# Mutating a minibinder against PilI

The target is the type IV pili signal transduction protein PilI from Reinekea, possibly just one domain of it.

Target sequence: MSDRSPILILRELEARIRAKVVGLPEQEKISETWSGIGFRMGQHYFVSSMAEVTELLRVPAHTRLPNVKPWVLGVSNIRGRLIPIIDLNSFFAYDSTEPIRSRRILVIDHQGQPDGLVVDGVEGMQYFVADSFNEVVPELPDELKPFIVGHFVKDRKVWSRFSMKTLGDHEQFQEVAV

Starting binder, 66 residues: SDDENLTEEEIREKVIEAYEELKKQGVPLRTAKLYLGGVFNKKFPRIDIKKVMKWIKEYLKERGEQ

The predicted pose of the binder on its target:
Amino acid sequence: MSDRSPILILRELEARIRAKVVGLPEQEKISETWSGIGFRMGQHYFVSSMAEVTELLRVPAHTRLPNVKPWVLGVSNIRGRLIPIIDLNSFFAYDSTEPIRSRRILVIDHQGQPDGLVVDGVEGMQYFVADSFNEVVPELPDELKPFIVGHFVKDRKVWSRFSMKTLGDHEQFQEVAV
Amino acid sequence: SDDENLTEEEIREKVIEAYEELKKQGVPLRTAKLYLGGVFNKKFPRIDIKKVMKWIKEYLKERGEQ
Repeated sequence: MSDRSPILILRELEARIRAKVVGLPEQEKISETWSGIGFRMGQHYFVSSMAEVTELLRVPAHTRLPNVKPWVLGVSNIRGRLIPIIDLNSFFAYDSTEPIRSRRILVIDHQGQPDGLVVDGVEGMQYFVADSFNEVVPELPDELKPFIVGHFVKDRKVWSRFSMKTLGDHEQFQEVAV
Repeated sequence: SDDENLTEEEIREKVIEAYEELKKQGVPLRTAKLYLGGVFNKKFPRIDIKKVMKWIKEYLKERGEQ
């Protein structure tokens, strides 16, 4: 018989119950991963769900369009589909000093409307422990905050989760005429 | 000089015909407005993109479409 206090017996019982009820949460499979496409605007790191981004492209040739919003760069024909090309830094009035050669396009498709979003760079596929998601919006320029659902911290970086659905639903993003 | 000597109304009709063709091909409205605005402004520089987009918007409103 243990000569320990009832508190120690209770702790052992609780640990045994916890192990039986939740003993499987320590499995690698229970550590579900969340995956997305990493990208940069300026010095800030973002990630969007794989479900929201259909393609990654180099910035294609496009025709400049007068008398549209300045963040609309043009329309490009990408494998037979006409896709508007959007300068995402310009949309957020963000002055980026990142090299033009690092720019890439994230193609999104919101309710049947494809758009090519130009970003400063793509960081490839990013994987996070799903339970590590934090709903607090990080310190960012105010214009970006409405589109941020929360963040992950990985590799000494804050990865802000950018909602392409929120962008696609945004009234100012939808209005392309001046 | 102006290509083909088309009136503004004649250019508008061509814009609407082109829009209906793009619509049949499944091109979304926002994309069609941008594309046709660029194409027709290049062909007819006196017709700016904003006017082309307005013509398509008015056309759809008259038909009760979105």

The site spans a loop around the target's Leu65 and Pro66, a greasy patch formed by Val75, Leu82 and Pro84, a polar stretch holding Gln113 and Asp115, and the C-terminal tail. The binder meets it mainly with helices 2 and 3. Below, residues numbered 65 or higher are the target's, and the rest are the binder's.

All structures and binding outcomes here come from computation, not experiment. Each candidate is compared with the template, the best design so far.

## Tyr35 to Val

What happens with Val in place of Tyr35?

Prediction: The modelled interaction gets weaker. In the template, this helix 2 ring rests on the target's Val75 and Leu82. Val probably cannot reach as far, though the candidate's placement is too uncertain to tell.

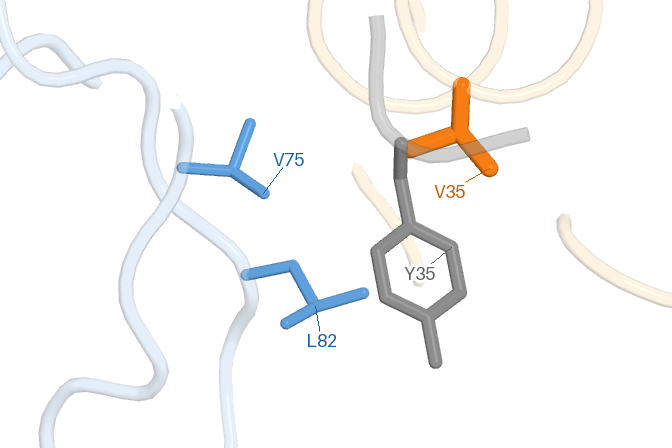
Tyr35 to Val beside Val75 and Leu82, with the old side chain gray, the new one orange and target residues blue. These views use one predicted model apiece and draw its polar contacts as dashes; the text follows the consensus of the predictions, so the two can differ.

## Ile49 to Val, Lys50 to Glu

How do these neighboring helix 3 mutations fare?

Prediction: Predicted affinity is essentially unchanged, so the template stays. Val49 keeps the target's Pro66 and trades Leu65 for Val68. Glu50 loses the hydrogen bond from Lys to the Val178 backbone and only grazes Asn67 and Val178.

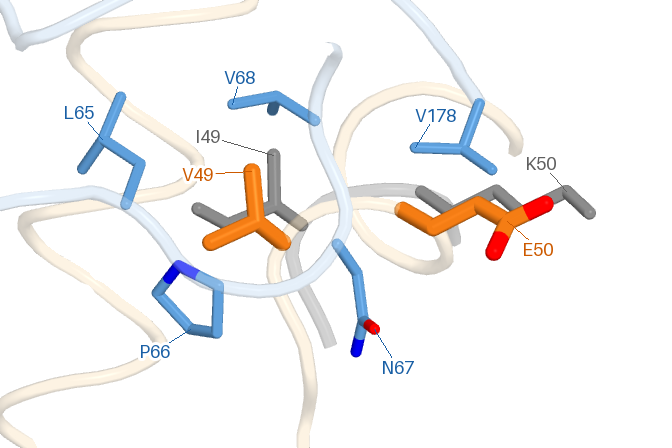
Ile49 to Val and Lys50 to Glu, with Leu65, Pro66, Asn67, Val68 and Val178.

## Pro28 to Lys, Tyr35 to Val, Gly37 to Ala

What if Val35 comes with two other mutations?

Prediction: The candidate is predicted to bind more weakly, and no reliable pose emerges. In the template, the loop residue Pro28 touches the target's Gln113, while Gly37 in helix 2 has no steady partner. Val35, already unfavorable alone, could account for the decline.

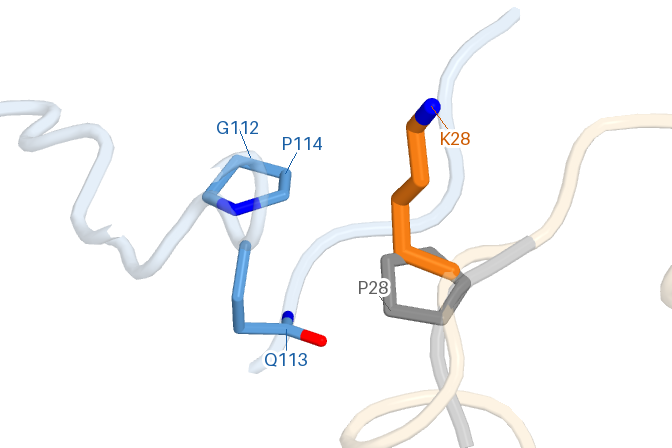
Pro28 to Lys near Gly112, Gln113 and Pro114.

## Arg30 to Ser, Leu34 to Glu, Gly38 to Ala

How does helix 2 take these three mutations?

Prediction: Predicted affinity decreases, and the pose is uncertain. The template's Arg30 forms a salt bridge with the target's Asp115 and a hydrogen bond to the Phe173 backbone. Leu34 nestles among Val72, Val75, Pro84 and Val176, while Gly38 just brushes Leu65. Losing the bridge and burying a charge are both plausible costs.

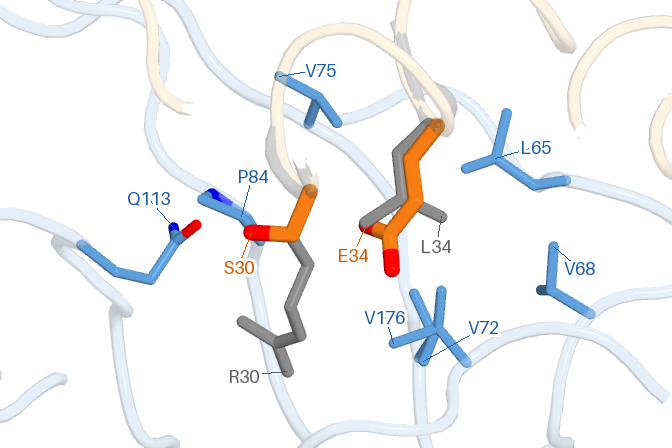
Arg30 to Ser and Leu34 to Glu, laid onto the earlier pose, with Val72, Val75, Pro84, Gln113 and Val176.

## Arg30 to Lys, Ile49 to Thr

What do Lys30 and Thr49 do together?

Prediction: The predicted effect is negative, with no dependable pose. Lys keeps the charge but lacks the forked tip with which Arg can engage both Asp115 and Phe173. Thr puts a hydroxyl where Ile lay against Leu65 and Pro66. Either could be responsible.

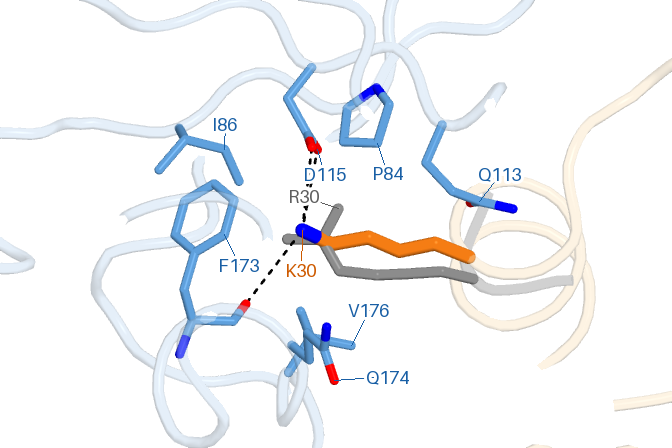
Arg30 to Lys among Gln113, Asp115, Phe173 and Val176.

## Arg30 to His

And His at position 30, on its own?

Prediction: The modelled interaction weakens. The pose is unresolved, but His is shorter and mostly neutral, so it likely cannot replace the bonds Arg makes to Asp115 and Phe173.

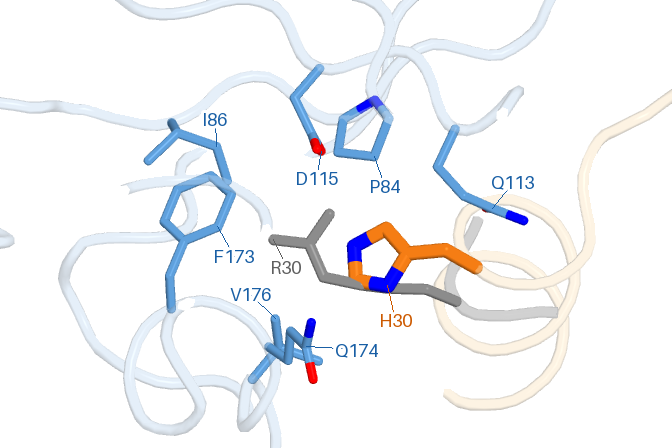
Arg30 to His among Gln113, Asp115, Phe173 and Val176.

## Ala18 to Gly, Pro28 to Lys

What comes of pairing Gly18 with Lys28?

Prediction: Predicted affinity increases, and this becomes the template. Where Pro touched only the target's Gln113, the longer Lys also reaches Gly112, and Leu34 picks up Val68. Position 18, in helix 1, has no steady contact before or after, but its contribution cannot be separated out.

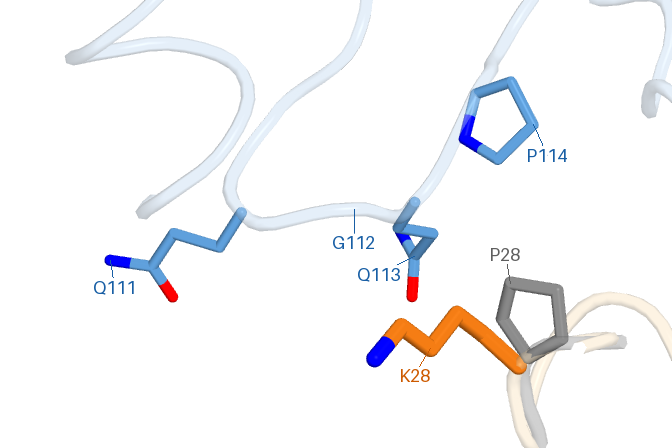
Pro28 to Lys beside Gln111, Gly112, Gln113 and Pro114.

## Leu22 to Ile, Val27 to Leu

How do two swaps between hydrophobic residues play out?

Prediction: The candidate is predicted to bind far more weakly and cannot be placed reliably. In the template, Val27 in the loop leans on the target's Leu82, which Leu22 in helix 1 scarcely reaches. Shape may matter here as much as greasiness.

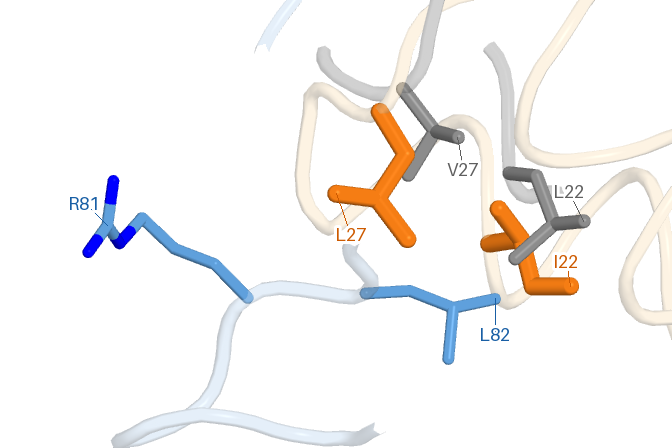
Leu22 to Ile and Val27 to Leu near Arg81 and Leu82.

## Thr31 to Val, Ile49 to Val

What about Val at both positions?

Prediction: Predicted affinity drops sharply, leaving no trustworthy pose. Thr31, in helix 2, sits against the target's Leu82 and Pro84, and in the starting design it hydrogen-bonds to Gln113. Since Val49 appeared earlier in a neutral pair, suspicion falls on the lost hydroxyl.

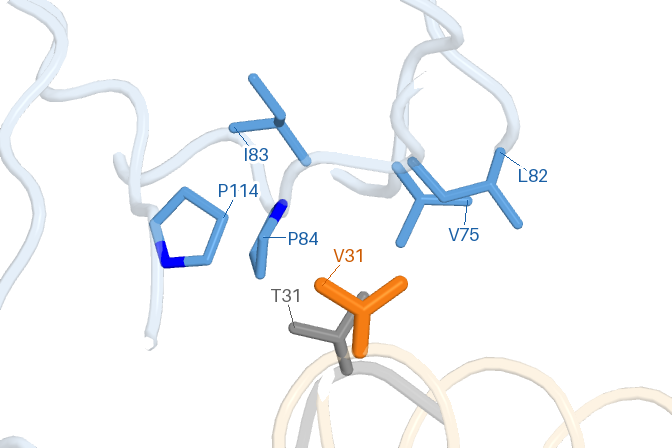
Thr31 to Val with Val75, Leu82 and Pro84.

## Lys28 to Leu, Arg30 to Asn

Where do Leu28 and Asn30 take the design?

Prediction: The modelled interaction gets much weaker, and the pose is in doubt. Leu replaces the Lys lying along Gly112 and Gln113. Asn, short and neutral, cannot form the salt bridge to Asp115, which fits the other Arg30 replacements.

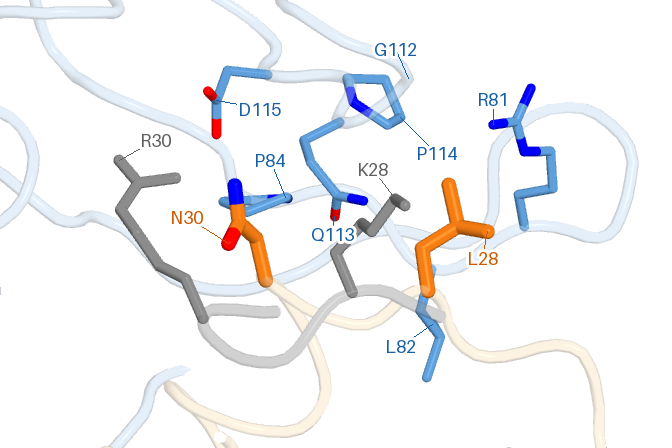
Lys28 to Leu and Arg30 to Asn with Gly112, Gln113 and Asp115.

## Lys50 to His

What does His do at position 50?

Prediction: The candidate is predicted to bind more tightly and becomes the template. His keeps the hydrogen bond to the target's Val178 backbone, adds one to the Asn67 backbone, and presses against both residues and Ala177. Linking loop and tail apparently outweighs two lost contacts, Val27 with Leu82 and Met53 with Ala177.

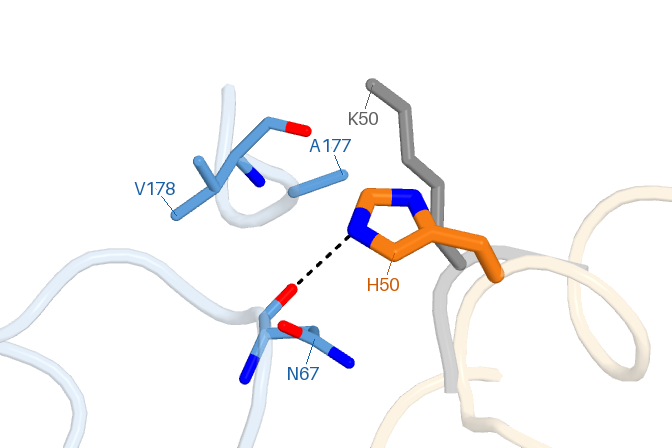
Lys50 to His with Asn67, Ala177 and Val178.

## Asn41 to Arg

How does Arg fare at this helix 2 position?

Prediction: The predicted effect is strongly negative. Asn41 only skims the target's Pro66, and the Arg candidate has no reliable pose, so the contacts do not explain the loss.

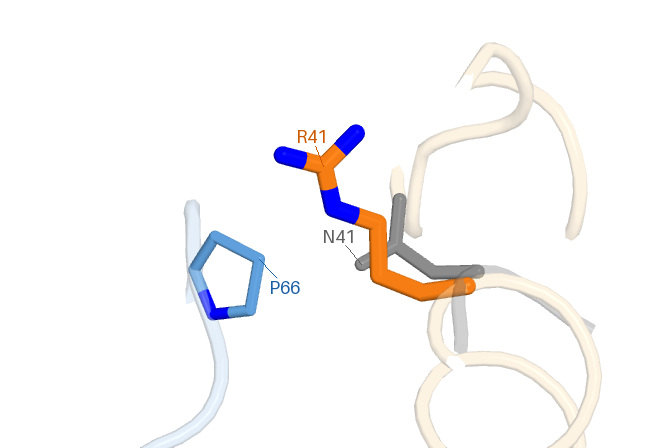
Asn41 to Arg beside Pro66.

## His50 to Lys, Lys61 to Ala

What if Lys50 returns alongside Ala61?

Prediction: Predicted affinity decreases. Lys50 retains only the hydrogen bond to the Val178 backbone, giving up the other His contacts, although Val27 regains Leu82 and Met53 regains Ala177. Position 61, in helix 3, has no steady contact either way, so the reversion is the likelier cause.

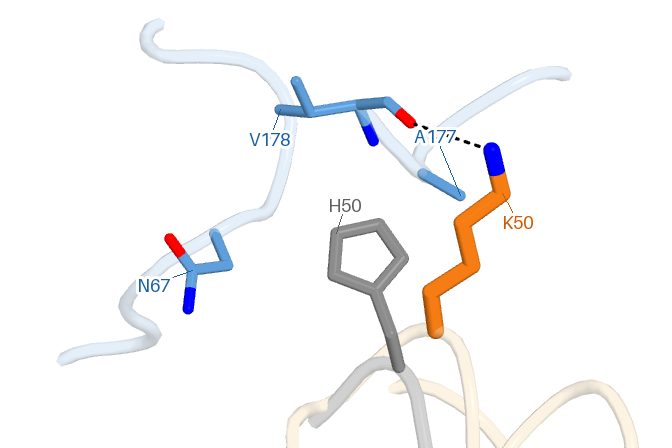
His50 to Lys with Asn67, Ala177 and Val178.

## Lys33 to Tyr, Arg46 to Lys, His50 to Lys

And Lys50 with Tyr33 and Lys46?

Prediction: The modelled interaction gets much stronger, and all three carry into the template. Lys50 keeps Val178 but lets go of Asn67 and Ala177, while Leu34 gains Leu65 and Met53 regains Ala177. Neither position 33 in helix 2 nor position 46 in a loop touches the target steadily, before or after. The contacts hardly explain so large a gain, which may be indirect.

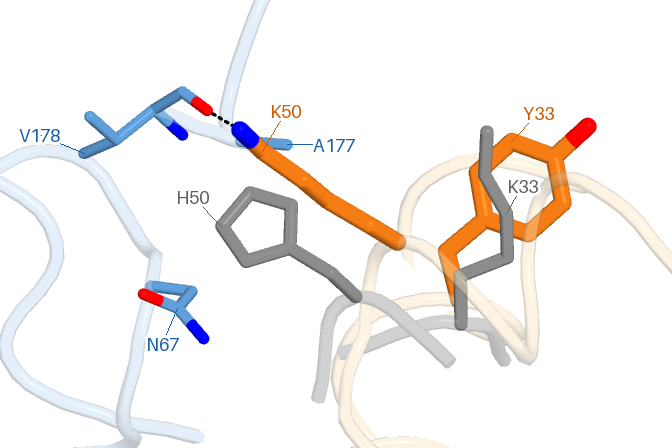
His50 to Lys and Lys33 to Tyr, with Asn67, Ala177 and Val178.

## Lys28 to Ile, Thr31 to Ser

What follows from Ile28 with Ser31?

Prediction: Predicted affinity falls steeply, and the placement is uncertain. Ile puts a branched hydrophobic group by the target's Gly112 and polar Gln113. Ser keeps the hydroxyl of Thr but loses a methyl that may help cover Leu82 and Pro84. Either mutation could matter.

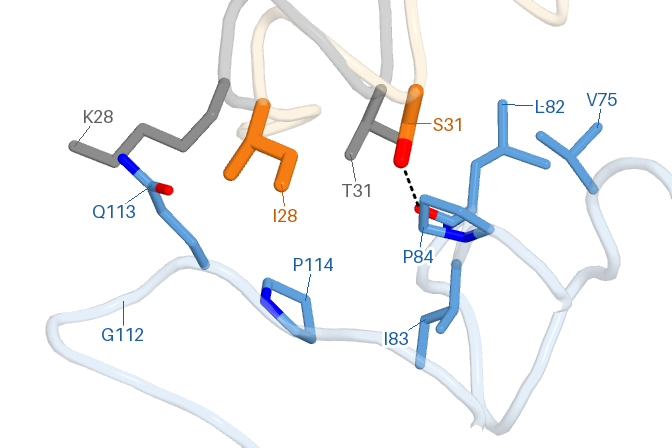
Lys28 to Ile and Thr31 to Ser with Leu82, Pro84, Gly112 and Gln113.

## Asn41 to Ile

What does Ile do at position 41?

Prediction: The candidate is predicted to bind much more weakly. Ile touches the target's Pro66, as Asn does in this template, and Ile49 and Lys50 gain Ala177. However, the binder's Asp48 loses its hydrogen bond to Asn67. Given the Arg result too, a small polar residue may help this region sit properly.

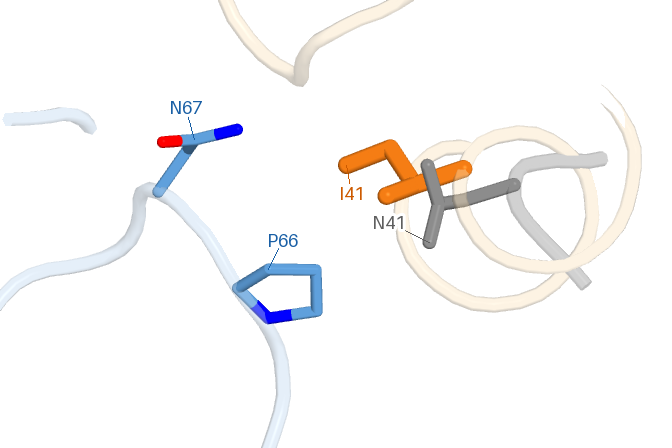
Asn41 to Ile beside Pro66 and Asn67.

## Lys50 to Pro, Met53 to Lys

How does this helix 3 pair fare?

Prediction: The predicted effect is positive, and both mutations are kept. Pro50 gives up Val178 to rest on the target's Asn67. Lys53 exchanges the contact Met made with Ala177 for a salt bridge to Glu175, a plausible source of the gain, though it is not tested alone.

Elsewhere, Tyr33 meets Val176, Asp48 meets Pro66, and Arg30 shifts a hydrogen bond from the backbone of Gln174 to its side chain. Leu34 loses Val72, and Ile49 loses Asn67.

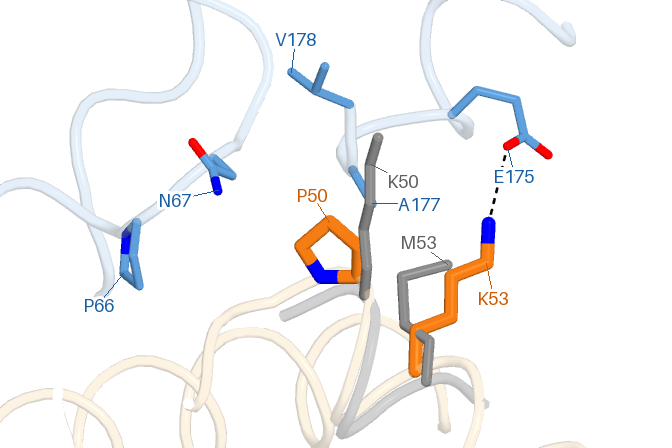
Lys50 to Pro and Met53 to Lys with Asn67, Glu175, Ala177 and Val178.

## What PilI wants from a binder

That last candidate is the best overall, with a confidently modelled interface and predicted binding far stronger than at the start. It carries Gly18, Lys28, Tyr33, Lys46, Pro50 and Lys53.

Final sequence: SDDENLTEEEIREKVIEGYEELKKQGVKLRTAYLYLGGVFNKKFPKIDIPKVKKWIKEYLKERGEQ

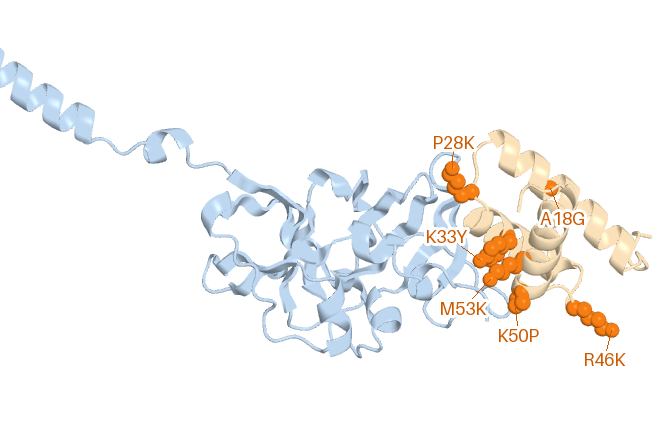
The final complex, with the target pale blue, the binder pale orange and side chains that differ from the start as orange spheres.

The predictions favor an interface centered on helix 2. Arg30 supplies reach and charge for the target's Asp115 and hydrogen-bonds to Phe173 and Gln174. Thr31, Leu34 and the large ring of Tyr35 cover the greasy patch, flanked by Lys28 at Gln113 and Tyr33 at Val176.

At the target's Pro66 and Asn67, they favor polar Asn41 and Asp48 beside hydrophobic Ile49. Position 50 is more permissive, accepting Lys, His or Pro depending on context, and a positive charge at 53 complements Glu175.

The predictions argue against replacing Arg30, shrinking Tyr35, or putting Arg or Ile at 41. With less certainty, because these were tested only in combinations, they also disfavor a charge at 34, Leu or Ile at 28, and even conservative swaps at 22, 27 and 31.